Engineer: The target is a phage protein with this sequence: MDYGDSVQKVLLRKIRKAEQDLVQLKLDYCRFVFGLTHRARVVSAGVTYVVSSVDVESMANTDDGEFTRPVITGLPADQAGSNAVVLGTDWTLEKTATAIK

The starting minibinder is: SRRIIRRFERIAEAALRAYEEGGEENAERDLNVLVRVLEYAGDEELFEEMIRAAVRVSSRSPAFLRLFRRRYSQYEDIIERAIRALQ

Co-folded model of the target and the binder:
Amino acid sequence: MDYGDSVQKVLLRKIRKAEQDLVQLKLDYCRFVFGLTHRARVVSAGVTYVVSSVDVESMANTDDGEFTRPVITGLPADQAGSNAVVLGTDWTLEKTATAIK
Amino acid sequence: SRRIIRRFERIAEAALRAYEEGGEENAERDLNVLVRVLEYAGDEELFEEMIRAAVRVSSRSPAFLRLFRRRYSQYEDIIERAIRALQ
């Protein structure tokens, strides 16, 4: 089965690459702006979680040209083996006791 | 600016924490993020200020500082100046 011509194949590869690059940039934005580094700790409803995923598709542009907080999922920090919980956008970074500048 | 530097320091701190928890392999993802964010700096003064901040954080662990210097050897001149400024 011929999936398409050579021009179509090139365009598909370029579109997929651009989509991958956009996801990477949005993840880096979340890391820099929202502090959602790998295995970042957040608090939601008084419970501490370790972030397990960041839904970059949930981010919306604001009128200021920025992005809204993403929907994330987290694993309860003190309950190994627990199921991941969808936290929505109602979370905050856990404050570190040593980070005074 | 202070917000930019604090946000960058937060990423460096995550890399150090990962290194302390599981060594170089565990820190690799965070170290890759550091270099990407550094490359987004729009001017030379900010770029150097960000490197100084990363060196300040990395200096908390001699072993991690050695890893940082090896990983970012393309910036060694700036890193060396930052190390001397801390002394």

Analyst: Every structure and outcome here is a computed prediction, with no laboratory measurement behind it.

Engineer: Is the R29E design a poorer binder than the starting one?

Analyst: No, it is predicted to be a far better binder. In helix 2, the binder's Arg29 hydrogen-bonds to target His38 and rests against it, while Glu29 forms a salt bridge with target Arg31. An acid probably suits this spot because it puts an opposite charge beside that arginine. This design becomes the current lead.

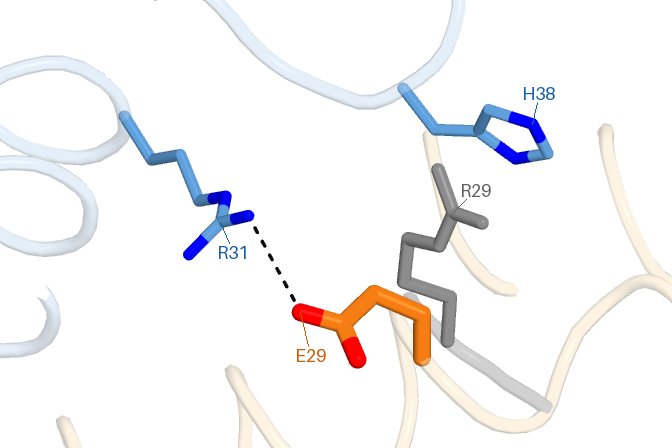
R29E is shown with target Arg31 and His38, with the old side chain in gray, the new one in orange and the target's residues in blue. The close-ups each come from a single predicted structure, whose polar contacts are dashed; the discussion ignores those that don't recur across predictions.

Engineer: What does A14E do to affinity for the target?

Analyst: It sharply reduces predicted affinity. Ala14, in the binder's helix 1, sits against target Thr37, and with glutamate there the binder has no reliable placement. A spot that fits a methyl group may have no room for a longer, charged side chain. Ala14 stays.

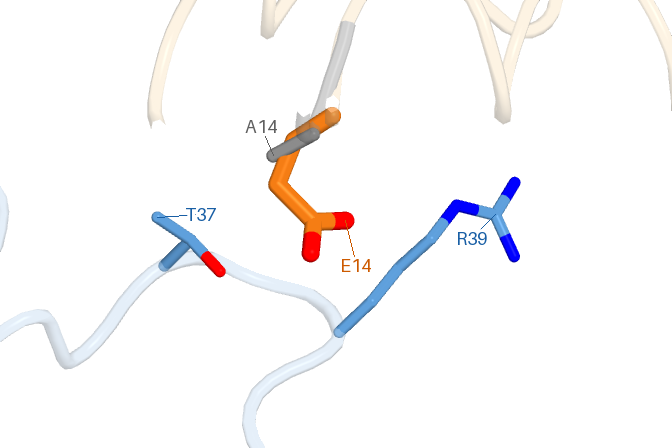
A14E is shown with target Thr37 and Arg39.

Engineer: What's R10K likely to do to binding?

Analyst: It is expected to diminish it greatly. Arg10, in the binder's helix 1, hydrogen-bonds to the backbone of target Phe32 and lies against target Gly35 and Leu93. Lysine keeps the charge but holds no lasting contact. That suggests the site needs arginine's flat guanidinium group, with its reach and multiple hydrogen-bond donors, so the change is dropped.

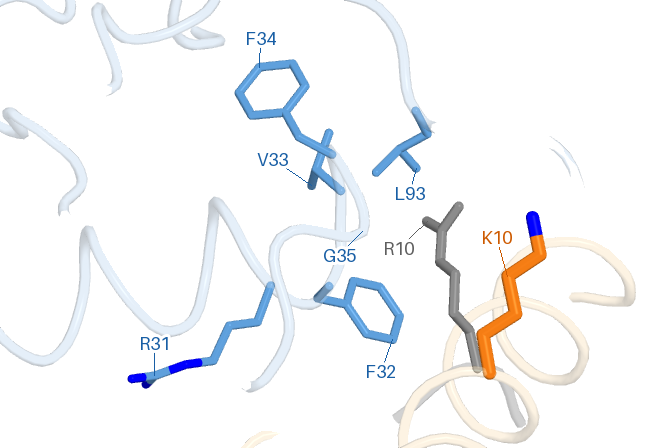
R10K is shown with target residues including Phe32, Gly35 and Leu93.

Engineer: Is the binder improved by R7V?

Analyst: It appears not, as modelled binding is far worse. The binder's Arg7 extends from helix 1 to lie against target Phe32 and Val33, while the valine design has no dependable bound arrangement. Valine may be too short to cover that hydrophobic patch, and its branched shape is less suited to a helix. The current lead keeps Arg7.

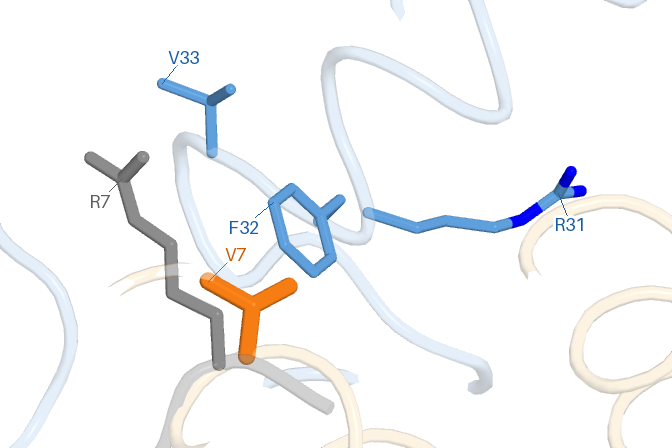
R7V is laid onto the earlier design's pose, beside target Arg31, Phe32 and Val33.

Engineer: Do I4P and N26E together improve complementarity at the interface?

Analyst: Yes, predicted binding improves. Near the start of helix 1, the binder's Ile4 rests on target Phe32, which Pro4 only grazes. In helix 2, the binder's Asn26 hardly reaches target His38, whereas Glu26 lies against it, hydrogen-bonds to it and forms a salt bridge with target Arg39. The binder's Ile11 also gains contact with target Thr37, and its Glu29 gains packing and a hydrogen bond with target His38. A closer fit to this target loop may be the reason, but neither change can be credited alone. Both enter the current lead.

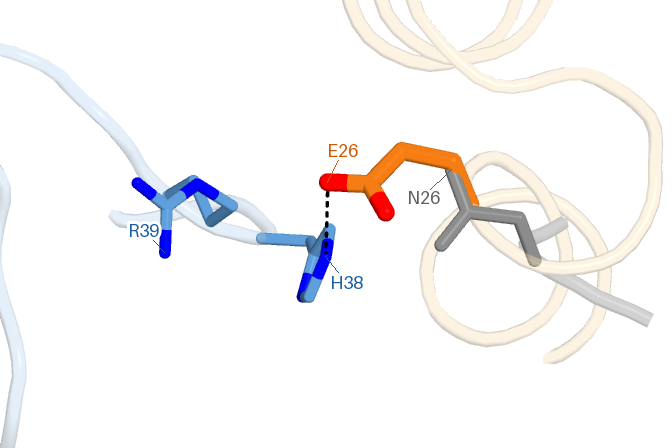
N26E is shown with target His38 and Arg39.

Engineer: Is a design with A14Y and D30H a poorer binder than the current lead?

Analyst: Yes, a much poorer one in the prediction. The binder's Tyr14 still meets target Thr37, as alanine does. In helix 2, its His30 stays against target His38 but lacks the hydrogen bond that Asp30 makes to that residue's backbone. The binder's Glu26 and Glu29 also lose their hydrogen bonds to His38, and its Ile11 leaves Thr37, although its Tyr40 gains packing against target Asp28. The disrupted bonding around the loop plausibly explains the loss, but either change could be responsible, and neither is kept.

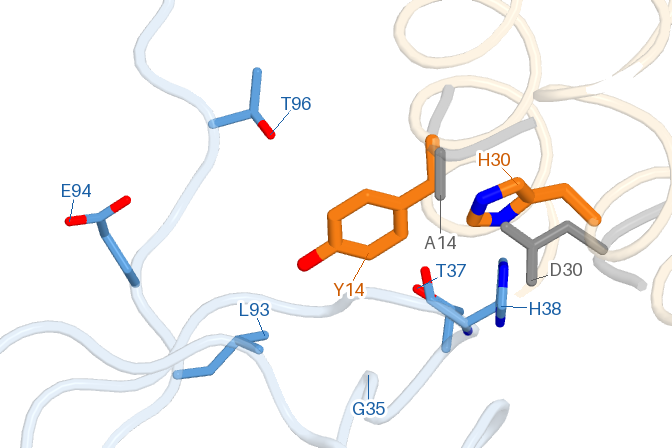
A14Y and D30H are shown with target residues including Gly35, Thr37 and His38.

Engineer: What does R10E do to affinity?

Analyst: It reduces computed affinity by a wide margin. In the current lead, Arg10 hydrogen-bonds to the backbone of both target Phe32 and Val33, while touching target Gly35 and Leu93. Glu10 has no stable contact, presumably because a carboxylate cannot donate hydrogen bonds to backbone carbonyls. The binder's Arg7 picks up a bond to the Phe32 backbone but leaves Val33. Its Ile11 also loses target Thr37, and its Glu26 loses the hydrogen bond to target His38. Arg10 stays.

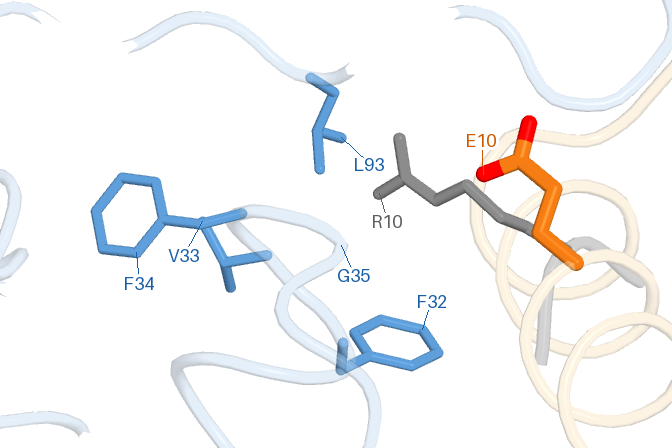
R10E is shown with target Phe32, Val33, Phe34, Gly35 and Leu93.

Engineer: What's Y72I likely to do to binding?

Analyst: Likely nothing, as predicted binding is about the same. Position 72 is in the binder's helix 4, where neither tyrosine nor isoleucine consistently reaches the target. The change is not carried forward.

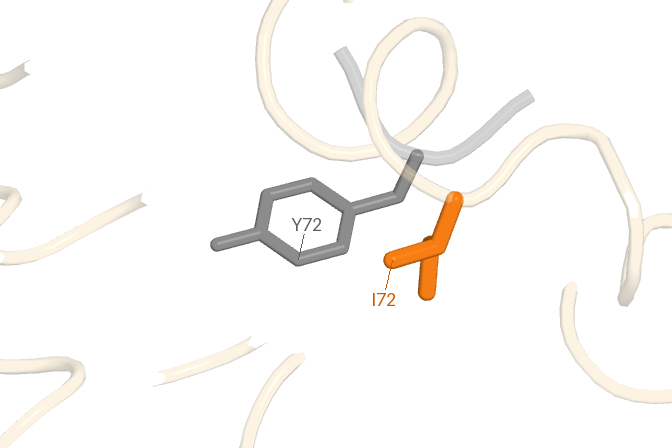
Y72I is shown with no target residue close enough to be drawn.

Engineer: Is the binder improved by R36D?

Analyst: It appears not, since predicted binding worsens greatly. Arg36, in the binder's helix 2, touches target Gln24 and forms a salt bridge with target Asp28, despite lying near the positive target Arg31. Asp36 gives up both contacts and puts a negative charge near Asp28. Trading attraction for repulsion is the probable cost, and the current lead keeps Arg36.

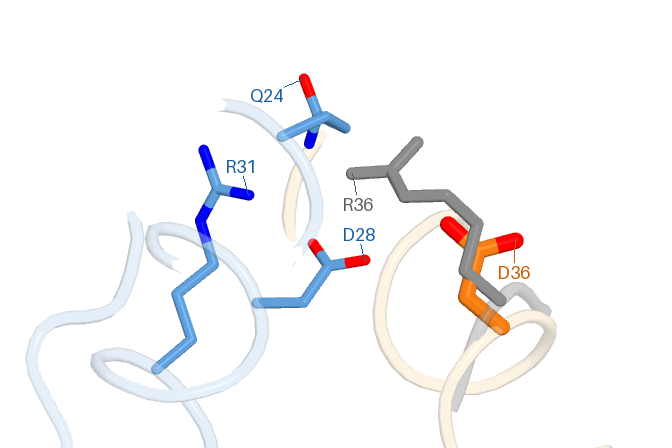
R36D is shown with target Gln24, Asp28 and Arg31.

Engineer: Do R10E and E26A together improve the fit to the target?

Analyst: No, modelled binding is far weaker. The binder's Glu10 only brushes target Thr37, in place of arginine's backbone bonds and packing, and its Ala26 holds neither target His38 nor Arg39. The binder shifts on the target. Its Arg7 trades target Val33 for Gly35 and the Phe32 backbone, and its Asp30 gains a hydrogen bond to His38 as its Glu29 lets go of that residue. R10E is already very damaging alone, so this says little about E26A. Both are dropped.

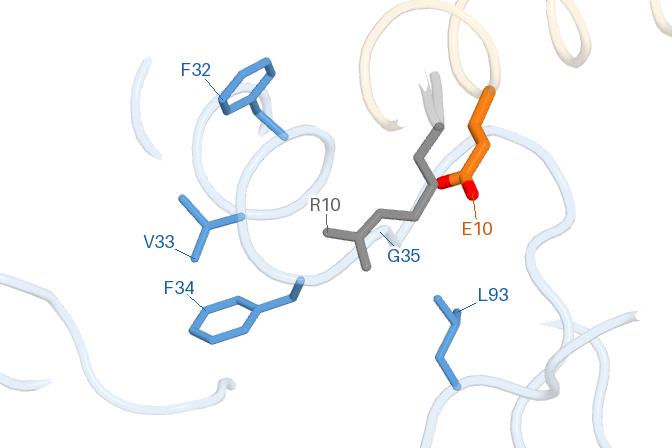
R10E is shown with the target stretch from Phe32 to Gly35 and with target Leu93.

Engineer: Is the R7Y design a poorer binder than the current lead?

Analyst: Yes, it is predicted to be poorer. The binder's Tyr7 covers target Phe32 and Val33 as arginine does, and its Arg36 gains packing against target Asp28, so the contacts don't explain the decline. The penalty is milder than with valine, which would fit a need for reach here, but Arg7 remains the choice.

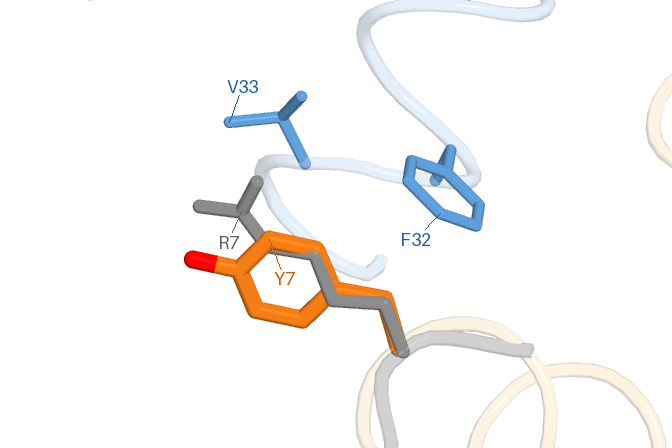
R7Y is shown with target Phe32 and Val33.

Engineer: What does E26D do to affinity?

Analyst: It leaves predicted affinity about where it is. The binder's Asp26 is one methylene shorter and only skims target His38, without glutamate's hydrogen bond to it or the salt bridge with target Arg39. Those contacts therefore seem dispensable, at least while the position stays acidic. The current lead retains Glu26.

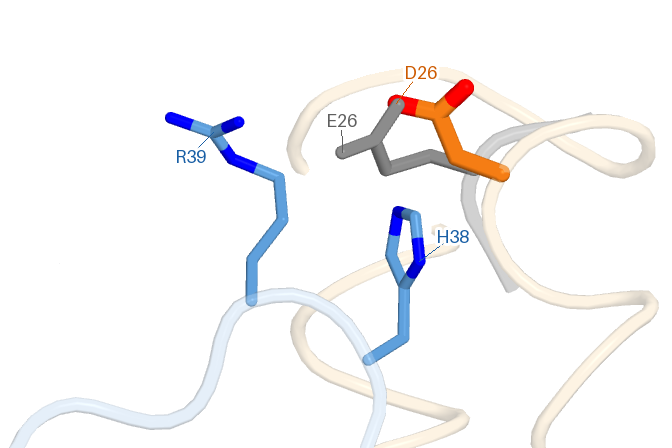
E26D is shown with target His38 and Arg39.

Engineer: What are R10W and R36N together likely to do to binding?

Analyst: They are expected to diminish it severely. They remove the binder arginine that bonds to the backbone of target Phe32 and Val33, and the one that pairs with target Asp28. The resulting complex is too uncertain to assign new contacts. Tryptophan cannot match arginine's hydrogen bonding and asparagine cannot form a salt bridge, so either could contribute. Neither is kept.

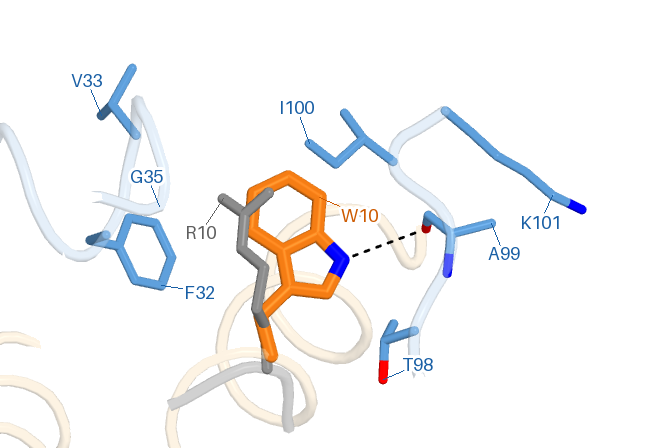
R10W is shown with target residues including Phe32, Val33 and Gly35.

Engineer: Is the binder improved by F47I?

Analyst: It appears so, with better predicted binding. Position 47 is in the binder's helix 3, and neither side chain keeps contact with the target. Elsewhere, the binder's Met50 now meets target Phe32, and its Tyr40 settles against target Asp28. The effect looks indirect, perhaps because the smaller residue lets the helices pack differently. Ile47 joins the current lead.

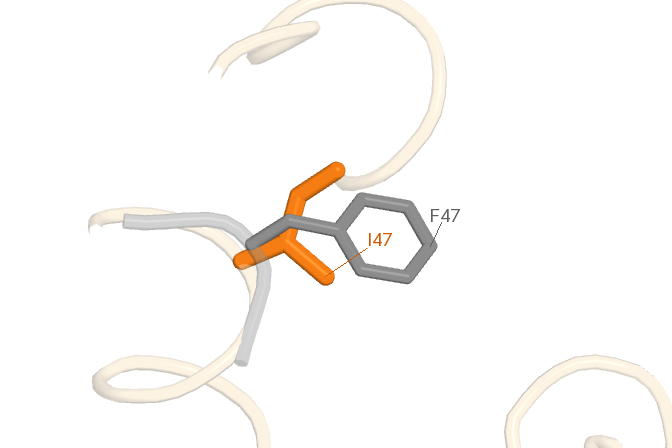
F47I is shown with no target residue near enough to be drawn.

Engineer: Do R36H and V37Y improve complementarity at the interface?

Analyst: No, computed binding is much worse. In the binder's helix 2, Arg36 pairs with target Asp28 and Val37 sits against target Phe32. With both replaced, no trustworthy binding position emerges. Histidine is shorter than arginine and mostly neutral, and tyrosine may crowd Phe32, but their effects cannot be separated. The current lead stands.

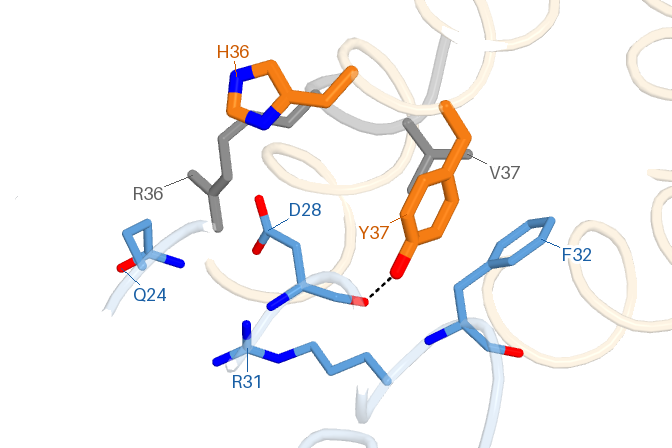
V37Y and R36H are shown with target Gln24, Asp28, Arg31 and Phe32.

Engineer: Is a design with R10E and I11A a poorer binder than the current lead?

Analyst: Yes, it is predicted to be far poorer. In the binder's helix 1, Arg10 bonds to the target backbone and Ile11 spans target Phe32 and Thr37. The altered binder cannot be placed with any certainty. Alanine offers less hydrophobic surface, but R10E could account for the loss by itself. Both changes are dropped.

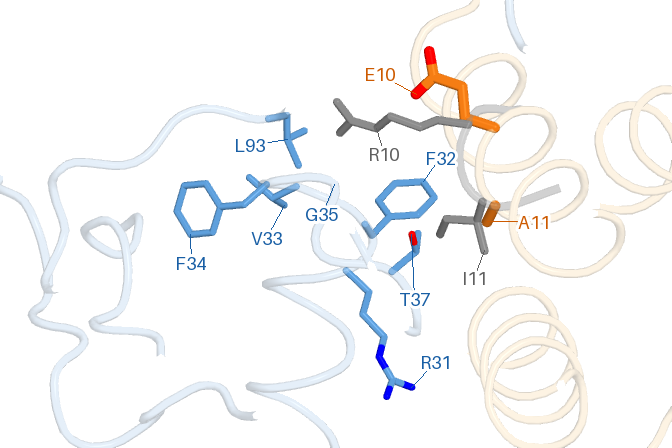
R10E and I11A are shown with target residues including Phe32, Val33, Thr37 and Leu93.

Engineer: Which design is best overall?

Analyst: The one carrying I4P, N26E, R29E and F47I. It is predicted to bind far better than the start, and its interface is modelled with confidence. Its sequence is: SRRPIRRFERIAEAALRAYEEGGEEEAEEDLNVLVRVLEYAGDEELIEEMIRAAVRVSSRSPAFLRLFRRRYSQYEDIIERAIRALQ

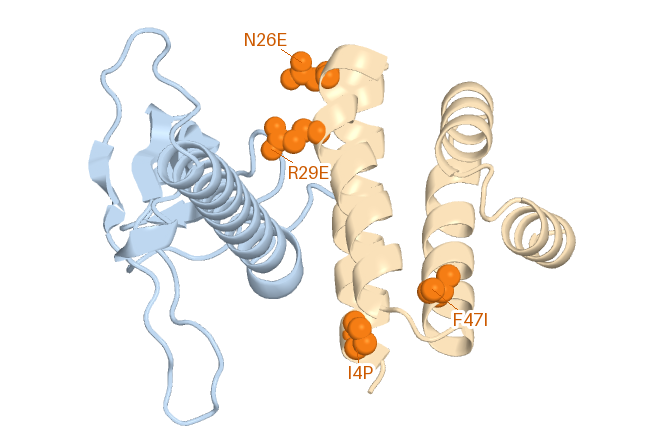
The whole final complex is shown with the target in pale blue, the binder in pale orange and the side chains that differ from the start as orange spheres.

Engineer: What does this target want from a binder?

Analyst: The predictions favor an interface carried by binder helices 1 and 2, with Arg7, Ile11 and Val37 gathered around target Phe32 and joined by Met50 from helix 3. The binder's Arg10 bonds to the backbone of target Phe32 and Val33, and even lysine fails to replace it. Its Arg36 and Tyr40 engage target Asp28.

Facing target Arg31 and His38, they favor acidic binder residues. The evidence is clearest for Glu29, with Asp30 alongside and either glutamate or aspartate at position 26. They also favor the binder's small Ala14 against target Thr37, and isoleucine over phenylalanine at binder position 47, which has no steady contact of its own.

On the binder, the predictions argue against acids at positions 10, 14 and 36, arginine at 29, and valine or tyrosine at 7. Tyr14, His30 and Tyr37 appear only in paired changes that fare badly, so they call for caution, though their individual costs are unknown.